The target is an arachnid glycolipid transfer protein domain-containing protein.

Target sequence: MLFSVCKQFPEVTDGKIEVVPFLEASKEIVKFVEILGTVFSPVKNDISGNIEKLSKIHHSDEAKFSTLNGIVEHELPLERQHQIGIDALLWLKRALEYVNVFLSCFAEDGKQPPCSENMSAFFHKAYEEKLKPFHGWIVQKVFGLIVIAAPSRSSLLKLLSGGKDPVPEEEIIKDIEQFLIGLNSNIDTINRLYVTHNLHFNHKV

Starting binder sequence: DEEDEEEELVIELVREAREYGDDELAKKLIELYEELRRVPEDDKEAREKILIQFIILATDLLKKIFRRQ

Predicted complex (target, then binder):
């Protein structure tokens, strides 16, 4: 079961986030997006690409870039086109926020039966809140197509169970809620860091 | 409604593919849209298979023109 064995987002200490455990936990989000289906490959590839950019920066000087804070602060005096880590983390954080809203809706709905098999509302809420402001109309329309091909609730639960029968829904939801604690803490920390340095850029793709 | 939105998206993606110089991609997008129109609306599985292929091609095009990679 994906969320029962997944790596957790790191504990935040003094407003700092360690790069290695953050990226390892972010890779679990990539696995989750893979489970959603091939139709989500644009989302998967975006997350993976930004993880790779941050990993590359970290490995260029592991001591200097041991925290996300260190990467961001190093790039502050650079021209915008050279702020590779700042931009990668901004878009990675937005994708993590998108998944966070979806998983939060999914987990909360699972505690209040009867549950709808159609999860479109959860995907639309996550999209409108976290990604839509940063997407042009063509990208917005492509995303609308992605949601049409997303799995049903029962299909997603079966995929998350790793083939267990009966599907352990209550355990899956509890494990998701546990995973979201660390994810939310890291998102909040990154958002505060970006507020502090005026890095919440709003350009669209 | 939904069919009209799909047609508008296909028209725009085909135009962008041709302006980018990728006529083979434009042809594939048109072919997938025409295939989608021939599938019964209530055949969700068949529609999903076609939509997946379409989304992959559209995403590849968007990466080329917006240079996000």

All structures and effects were determined by computation, not by experiment.

The first mutant combined E16D and I55K. The binder's E16 had grazed target I138, and its I55 had rested against target L145 and I146. The changes plainly compromised predicted affinity, and the starting binder remained the parent sequence. No reliable binding mode emerged, possibly because lysine brought a charge to a nonpolar surface.

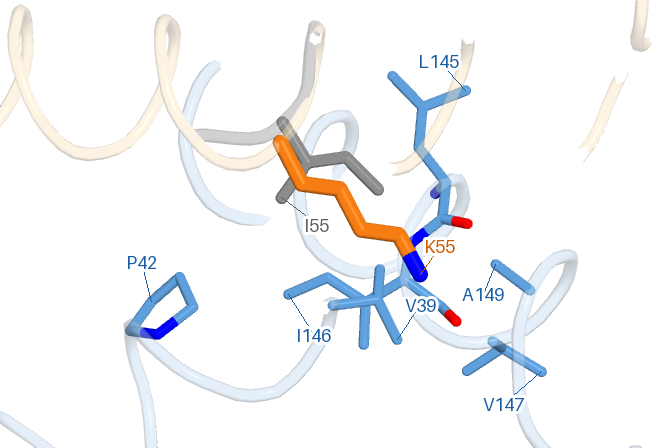
I55K, laid onto the earlier pose, is shown with target V39, L145 and I146 (old side chain gray, new orange, target blue). The close-ups each come from a single predicted structure, whose polar contacts are dashed; the text follows the consensus of the predictions, so the two can differ.

E48K and K63R altered binder residues that lay against target A149 and brushed target N45, respectively. In this binder, the pair left predicted binding essentially unaltered and was not kept. K48 still met A149, while R63 had no lasting contact, suggesting that the sign of the charge at 48 mattered little.

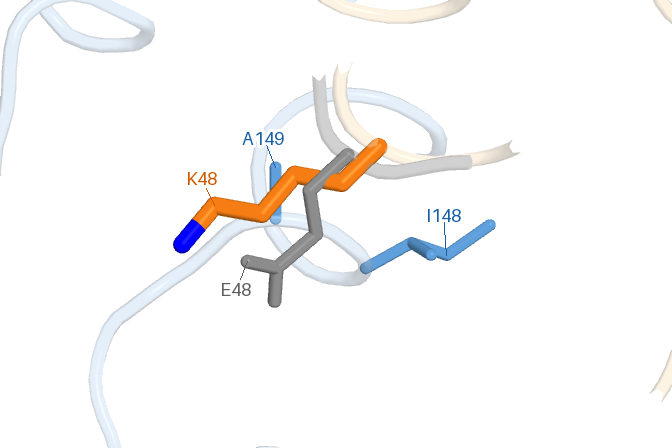
E48K is shown with target I148 and A149.

E6Y, E12I and L13F fell in helix 1, where E6 had no stable partner, E12 touched target W137 and L13 touched target I138. This mutant's predicted binding was weaker than that of the parent sequence. It could not be placed with confidence, so no contacts identified the change responsible.

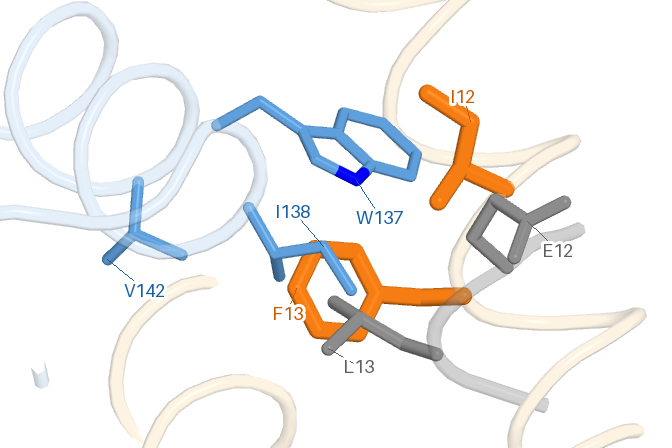
E12I and L13F are shown with target W137, I138 and V142.

A58M and R68Y lay in helix 3. A58 had just reached target V142, while R68 had formed a salt bridge with target D46 and leaned on V205. Swapping them in gave a weaker predicted binder with no dependable pose. Tyrosine could not preserve the salt bridge, and methionine may have crowded the interface.

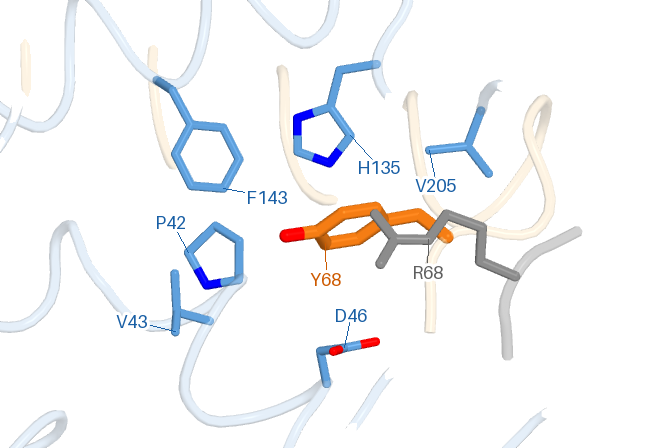
R68Y is shown with target D46 and V205.

V10T altered a residue with no regular target contact, and I55V shortened the side chain resting on target L145 and I146. The changes boosted predicted affinity, and this mutant became the parent sequence. T10 stayed clear, while V55 kept both partners and added target V39. Binder L51 and I52 also reached target I148 and A149, respectively. Valine, still nonpolar but one carbon smaller, perhaps let helix 3 settle more snugly.

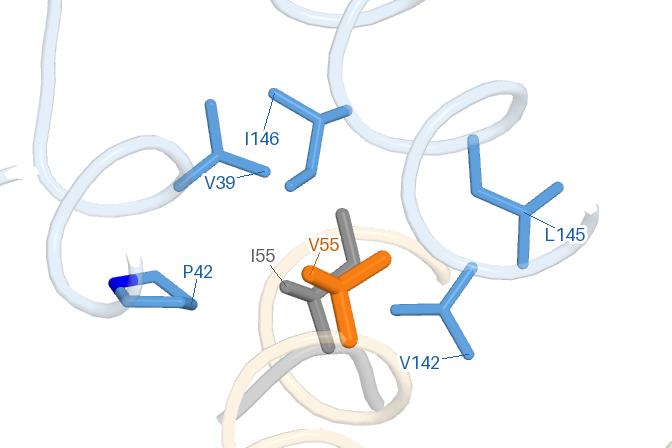
I55V is shown with target V39, L145 and I146.

E48Y, I52V and L62A came next. E48 had skimmed target I148, I52 had met A149, and L62 had covered I138, V139 and V142. Together they greatly boosted predicted binding and were carried forward. The binder shifted, and Y48 hydrogen-bonded to the backbone of target T38 and V39 while lying against V39 and A149. V52 met T38 and V39, and A62 retained only I138. Binder L13 and E16 gained target W137, though E5 lost its salt bridge to target K141. Tyrosine plausibly anchored the target loop as the smaller residues made room, but no change was tested alone.

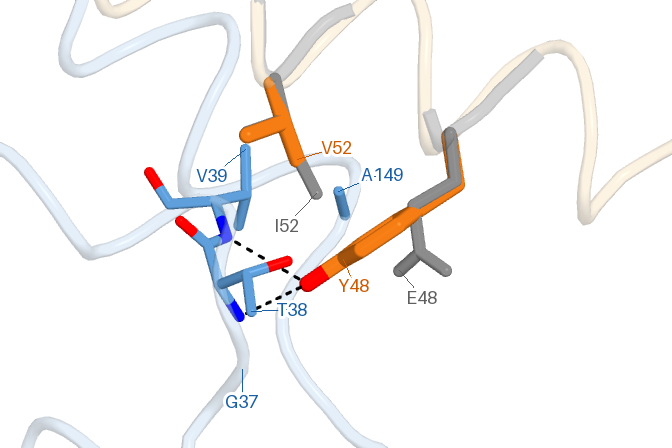
E48Y and I52V are shown with target T38, V39 and A149, the old binder laid onto the new pose.

E5L, D43N and L51A replaced two residues without persistent contacts and L51, which sat against target V39 and L145. This mutant's predicted binding was weaker than that of the parent sequence. None of the new residues held the target, and although binder L9 gained target L145, F54 lost it and L13 lost target W137. Alanine was probably too short to fill the leucine's place.

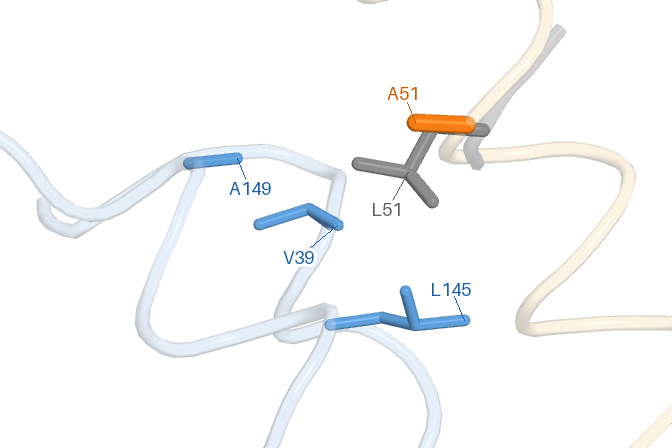
L51A is shown with target V39, L145 and A149.

Y48F removed the hydroxyl from the residue bonded to the target's T38 and V39 backbone, and I56V trimmed one that grazed target S41. These changes left a far weaker predicted binder. In a different pose, F48 lay on target V39, L145 and I146 without the hydrogen bonds, and V56 lost touch. The hydroxyl had likely helped fix the binder's position.

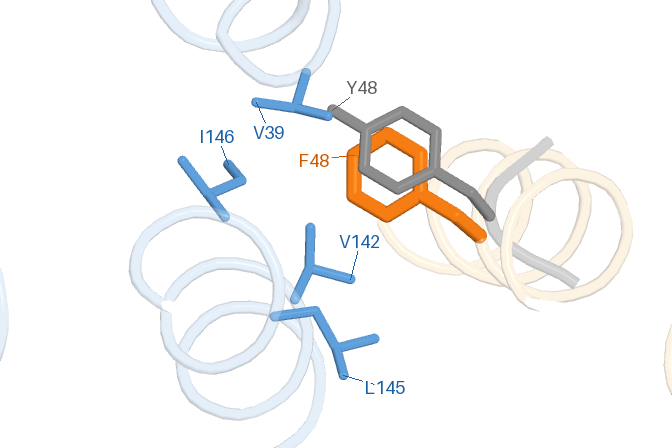
Y48F is shown with target V39, L145 and I146, the old binder laid onto the new pose.

E2K and E12N replaced two binder glutamates, of which only E12 had a steady partner, target W137. The changes spared predicted affinity but were not retained. K2 stayed clear and N12 still leaned on W137, so that contact apparently needed no charge.

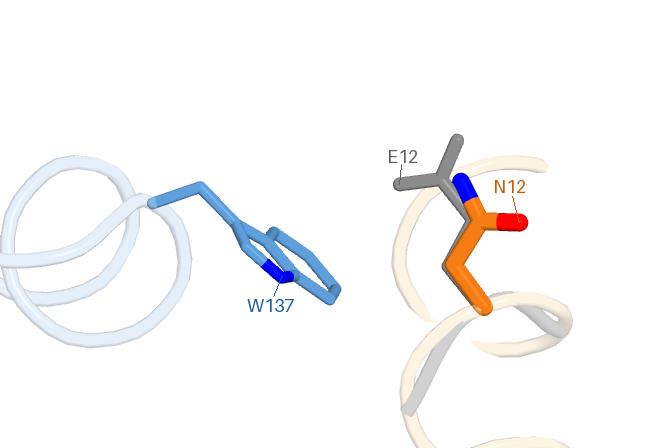
E12N is shown with target W137.

L51D revisited the leucine on target V39 and L145, while Q69N altered the binder's unengaged terminal residue. The pair sharply reduced predicted binding. Neither new residue held the target, and helix 1 gained target I148 and L145 while its L13 lost W137. Like alanine, aspartate probably left the nonpolar patch uncovered, with the added cost of a nearby charge.

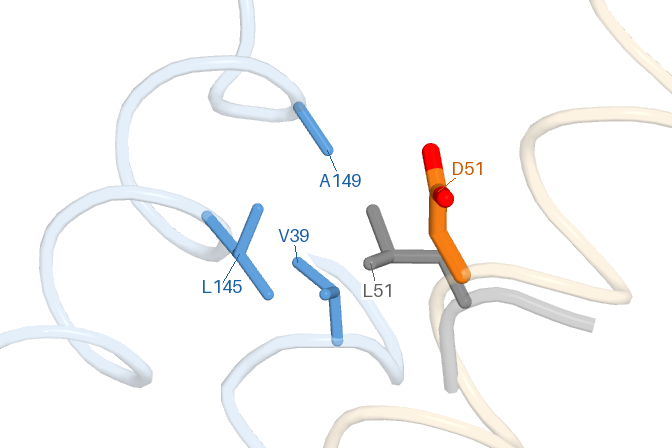
L51D is shown with target V39, L145 and A149.

E12F and T59E replaced the binder residues resting on target W137 and P42, respectively. Predicted binding was far weaker than that of the parent sequence, and no credible complex was found. Glutamate may have suited the nonpolar proline poorly. However, both hydrophobic replacements at 12 had appeared in weaker mutants, so either change could have contributed.

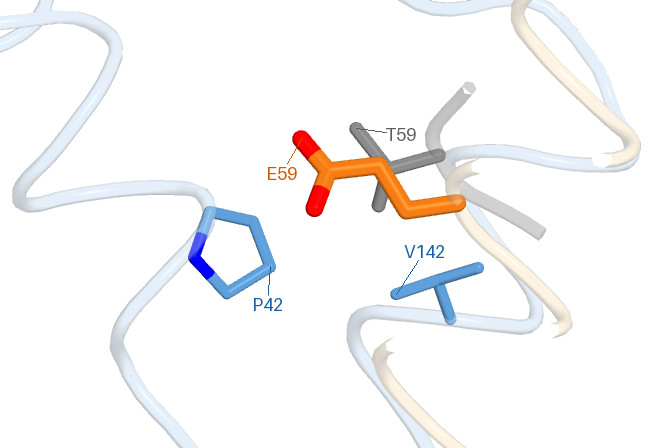
T59E is shown with target P42 and V142.

A58F, I65M and Q69D were then combined. A58 had lightly touched target I138 and V142, I65 had brushed I138, and Q69 had been free. Swapping them in gave a much weaker predicted binder whose placement was uncertain. As with methionine earlier, a large residue at 58 may not have fitted.

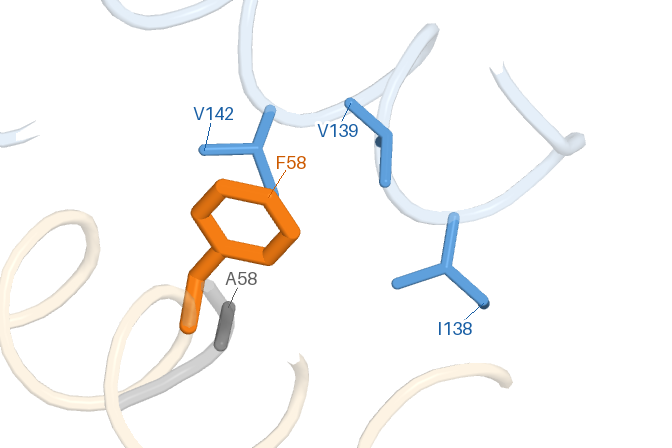
A58F is shown with target I138, V139 and V142.

E6Q in helix 1 and A46R in helix 3 altered residues with no consistent target contact. The changes boosted predicted affinity, giving a new parent sequence. Q6 only skimmed target L145, and R46 remained unengaged. Binder E2, V55 and I56 gained contacts with target I148, V39 and S41, respectively, while L13 lost W137. Removing a charge beside L145 may have helped, but the contacts did not clearly explain the gain.

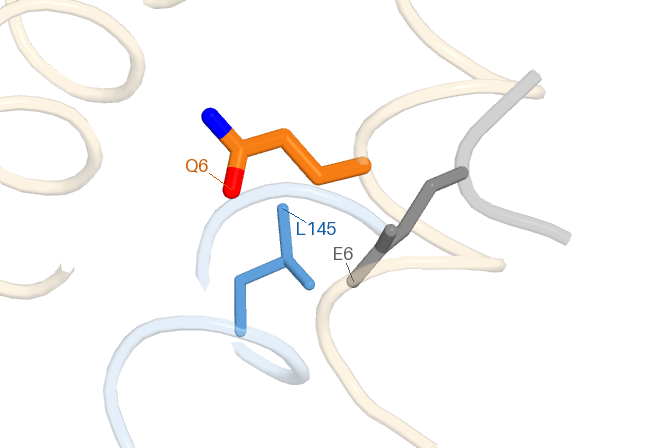
E6Q is shown with target L145.

V55M and A62L enlarged two binder residues, the first nestled among target V39, P42, V142 and I146, the second against I138. In this binder, they greatly reduced predicted binding. No trustworthy pose remained. Both positions had shrunk in earlier improved mutants, so the added bulk probably prevented close approach.

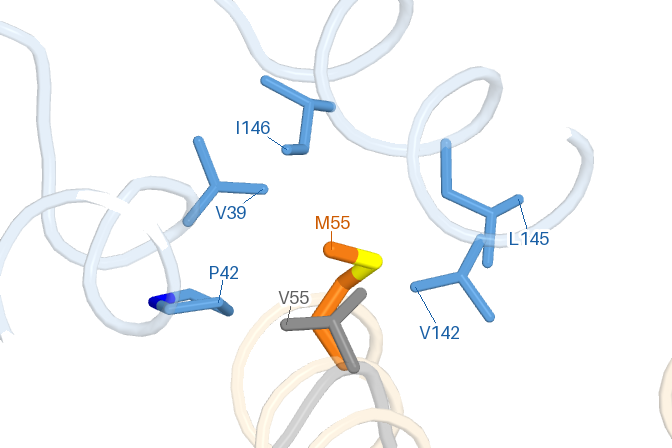
V55M is shown with target V39, P42, V142 and I146.

E5L and E12N were paired, with E5 having grazed target L145 and I148, and E12 having rested on W137. Predicted binding was on par with that of the parent sequence, which was retained. L5 settled on L145 and N12 kept W137, but binder V55 lost target I146, perhaps offsetting any gain. This tolerance of E5L further implicated L51A in the earlier loss.

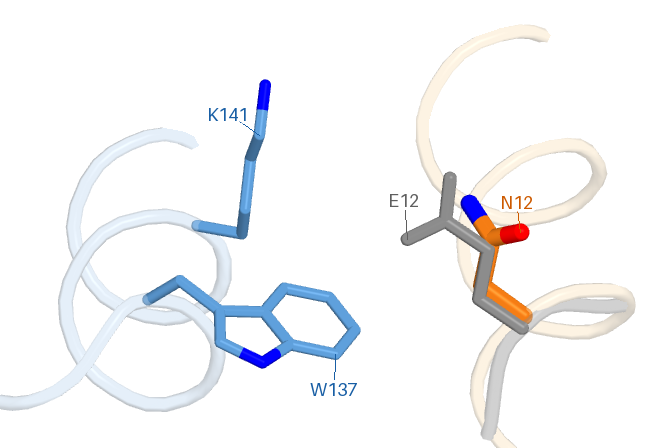
E12N is shown with target W137 and K141.

L25I altered a helix 2 residue without target contacts, and I56N replaced one lying against target S41. The swaps left an about equally good predicted binder and were not kept. I25 stayed clear, while N56 hydrogen-bonded to S41 and touched target P42. A polar contact apparently served as well as a nonpolar one beside serine.

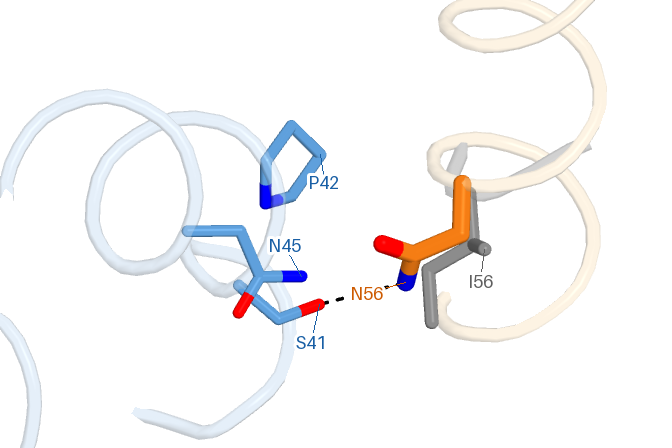
I56N is shown with target S41, P42 and N45.

The best design carried E6Q, V10T, A46R, E48Y, I52V, I55V and L62A. It had a confidently modelled interface and was predicted to bind far better than the starting binder.

Final sequence: DEEDEQEELTIELVREAREYGDDELAKKLIELYEELRRVPEDDKERRYKILVQFVILATDLAKKIFRRQ

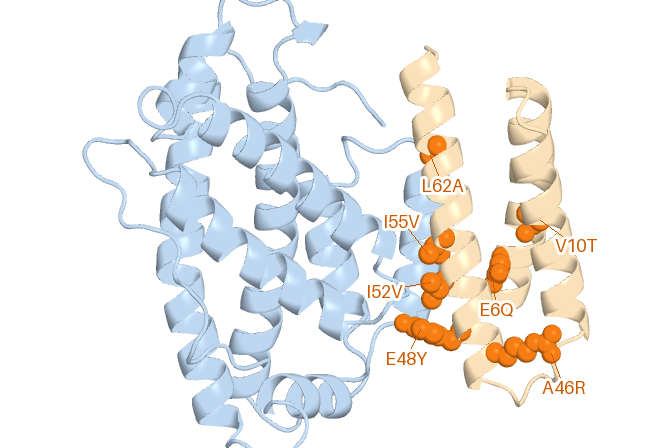
The final complex is shown with the target pale blue, the binder pale orange and the changed side chains as orange spheres.

For this target, the predictions favored a binder whose helix 3 fitted closely against a largely nonpolar surface. They favored tyrosine at 48 for bonding to the target's T38 and V39 backbone, leucine at 51 over V39 and L145, compact valines at 52 and 55, threonine at 59 against P42, and alanines at 58 and 62. Binder F54 on target L145 and F66 on G136 and V205 extended the interface, while helix 1 residues L9, E12, L13 and E16 covered target K141, W137 and I138. Positions 12 and 56 tolerated asparagine. Although every change was tested alongside others, the predictions argued against losing the hydroxyl at 48, shortening 51, placing charge at 51, 55 or 59, and adding bulk at 55, 58 or 62.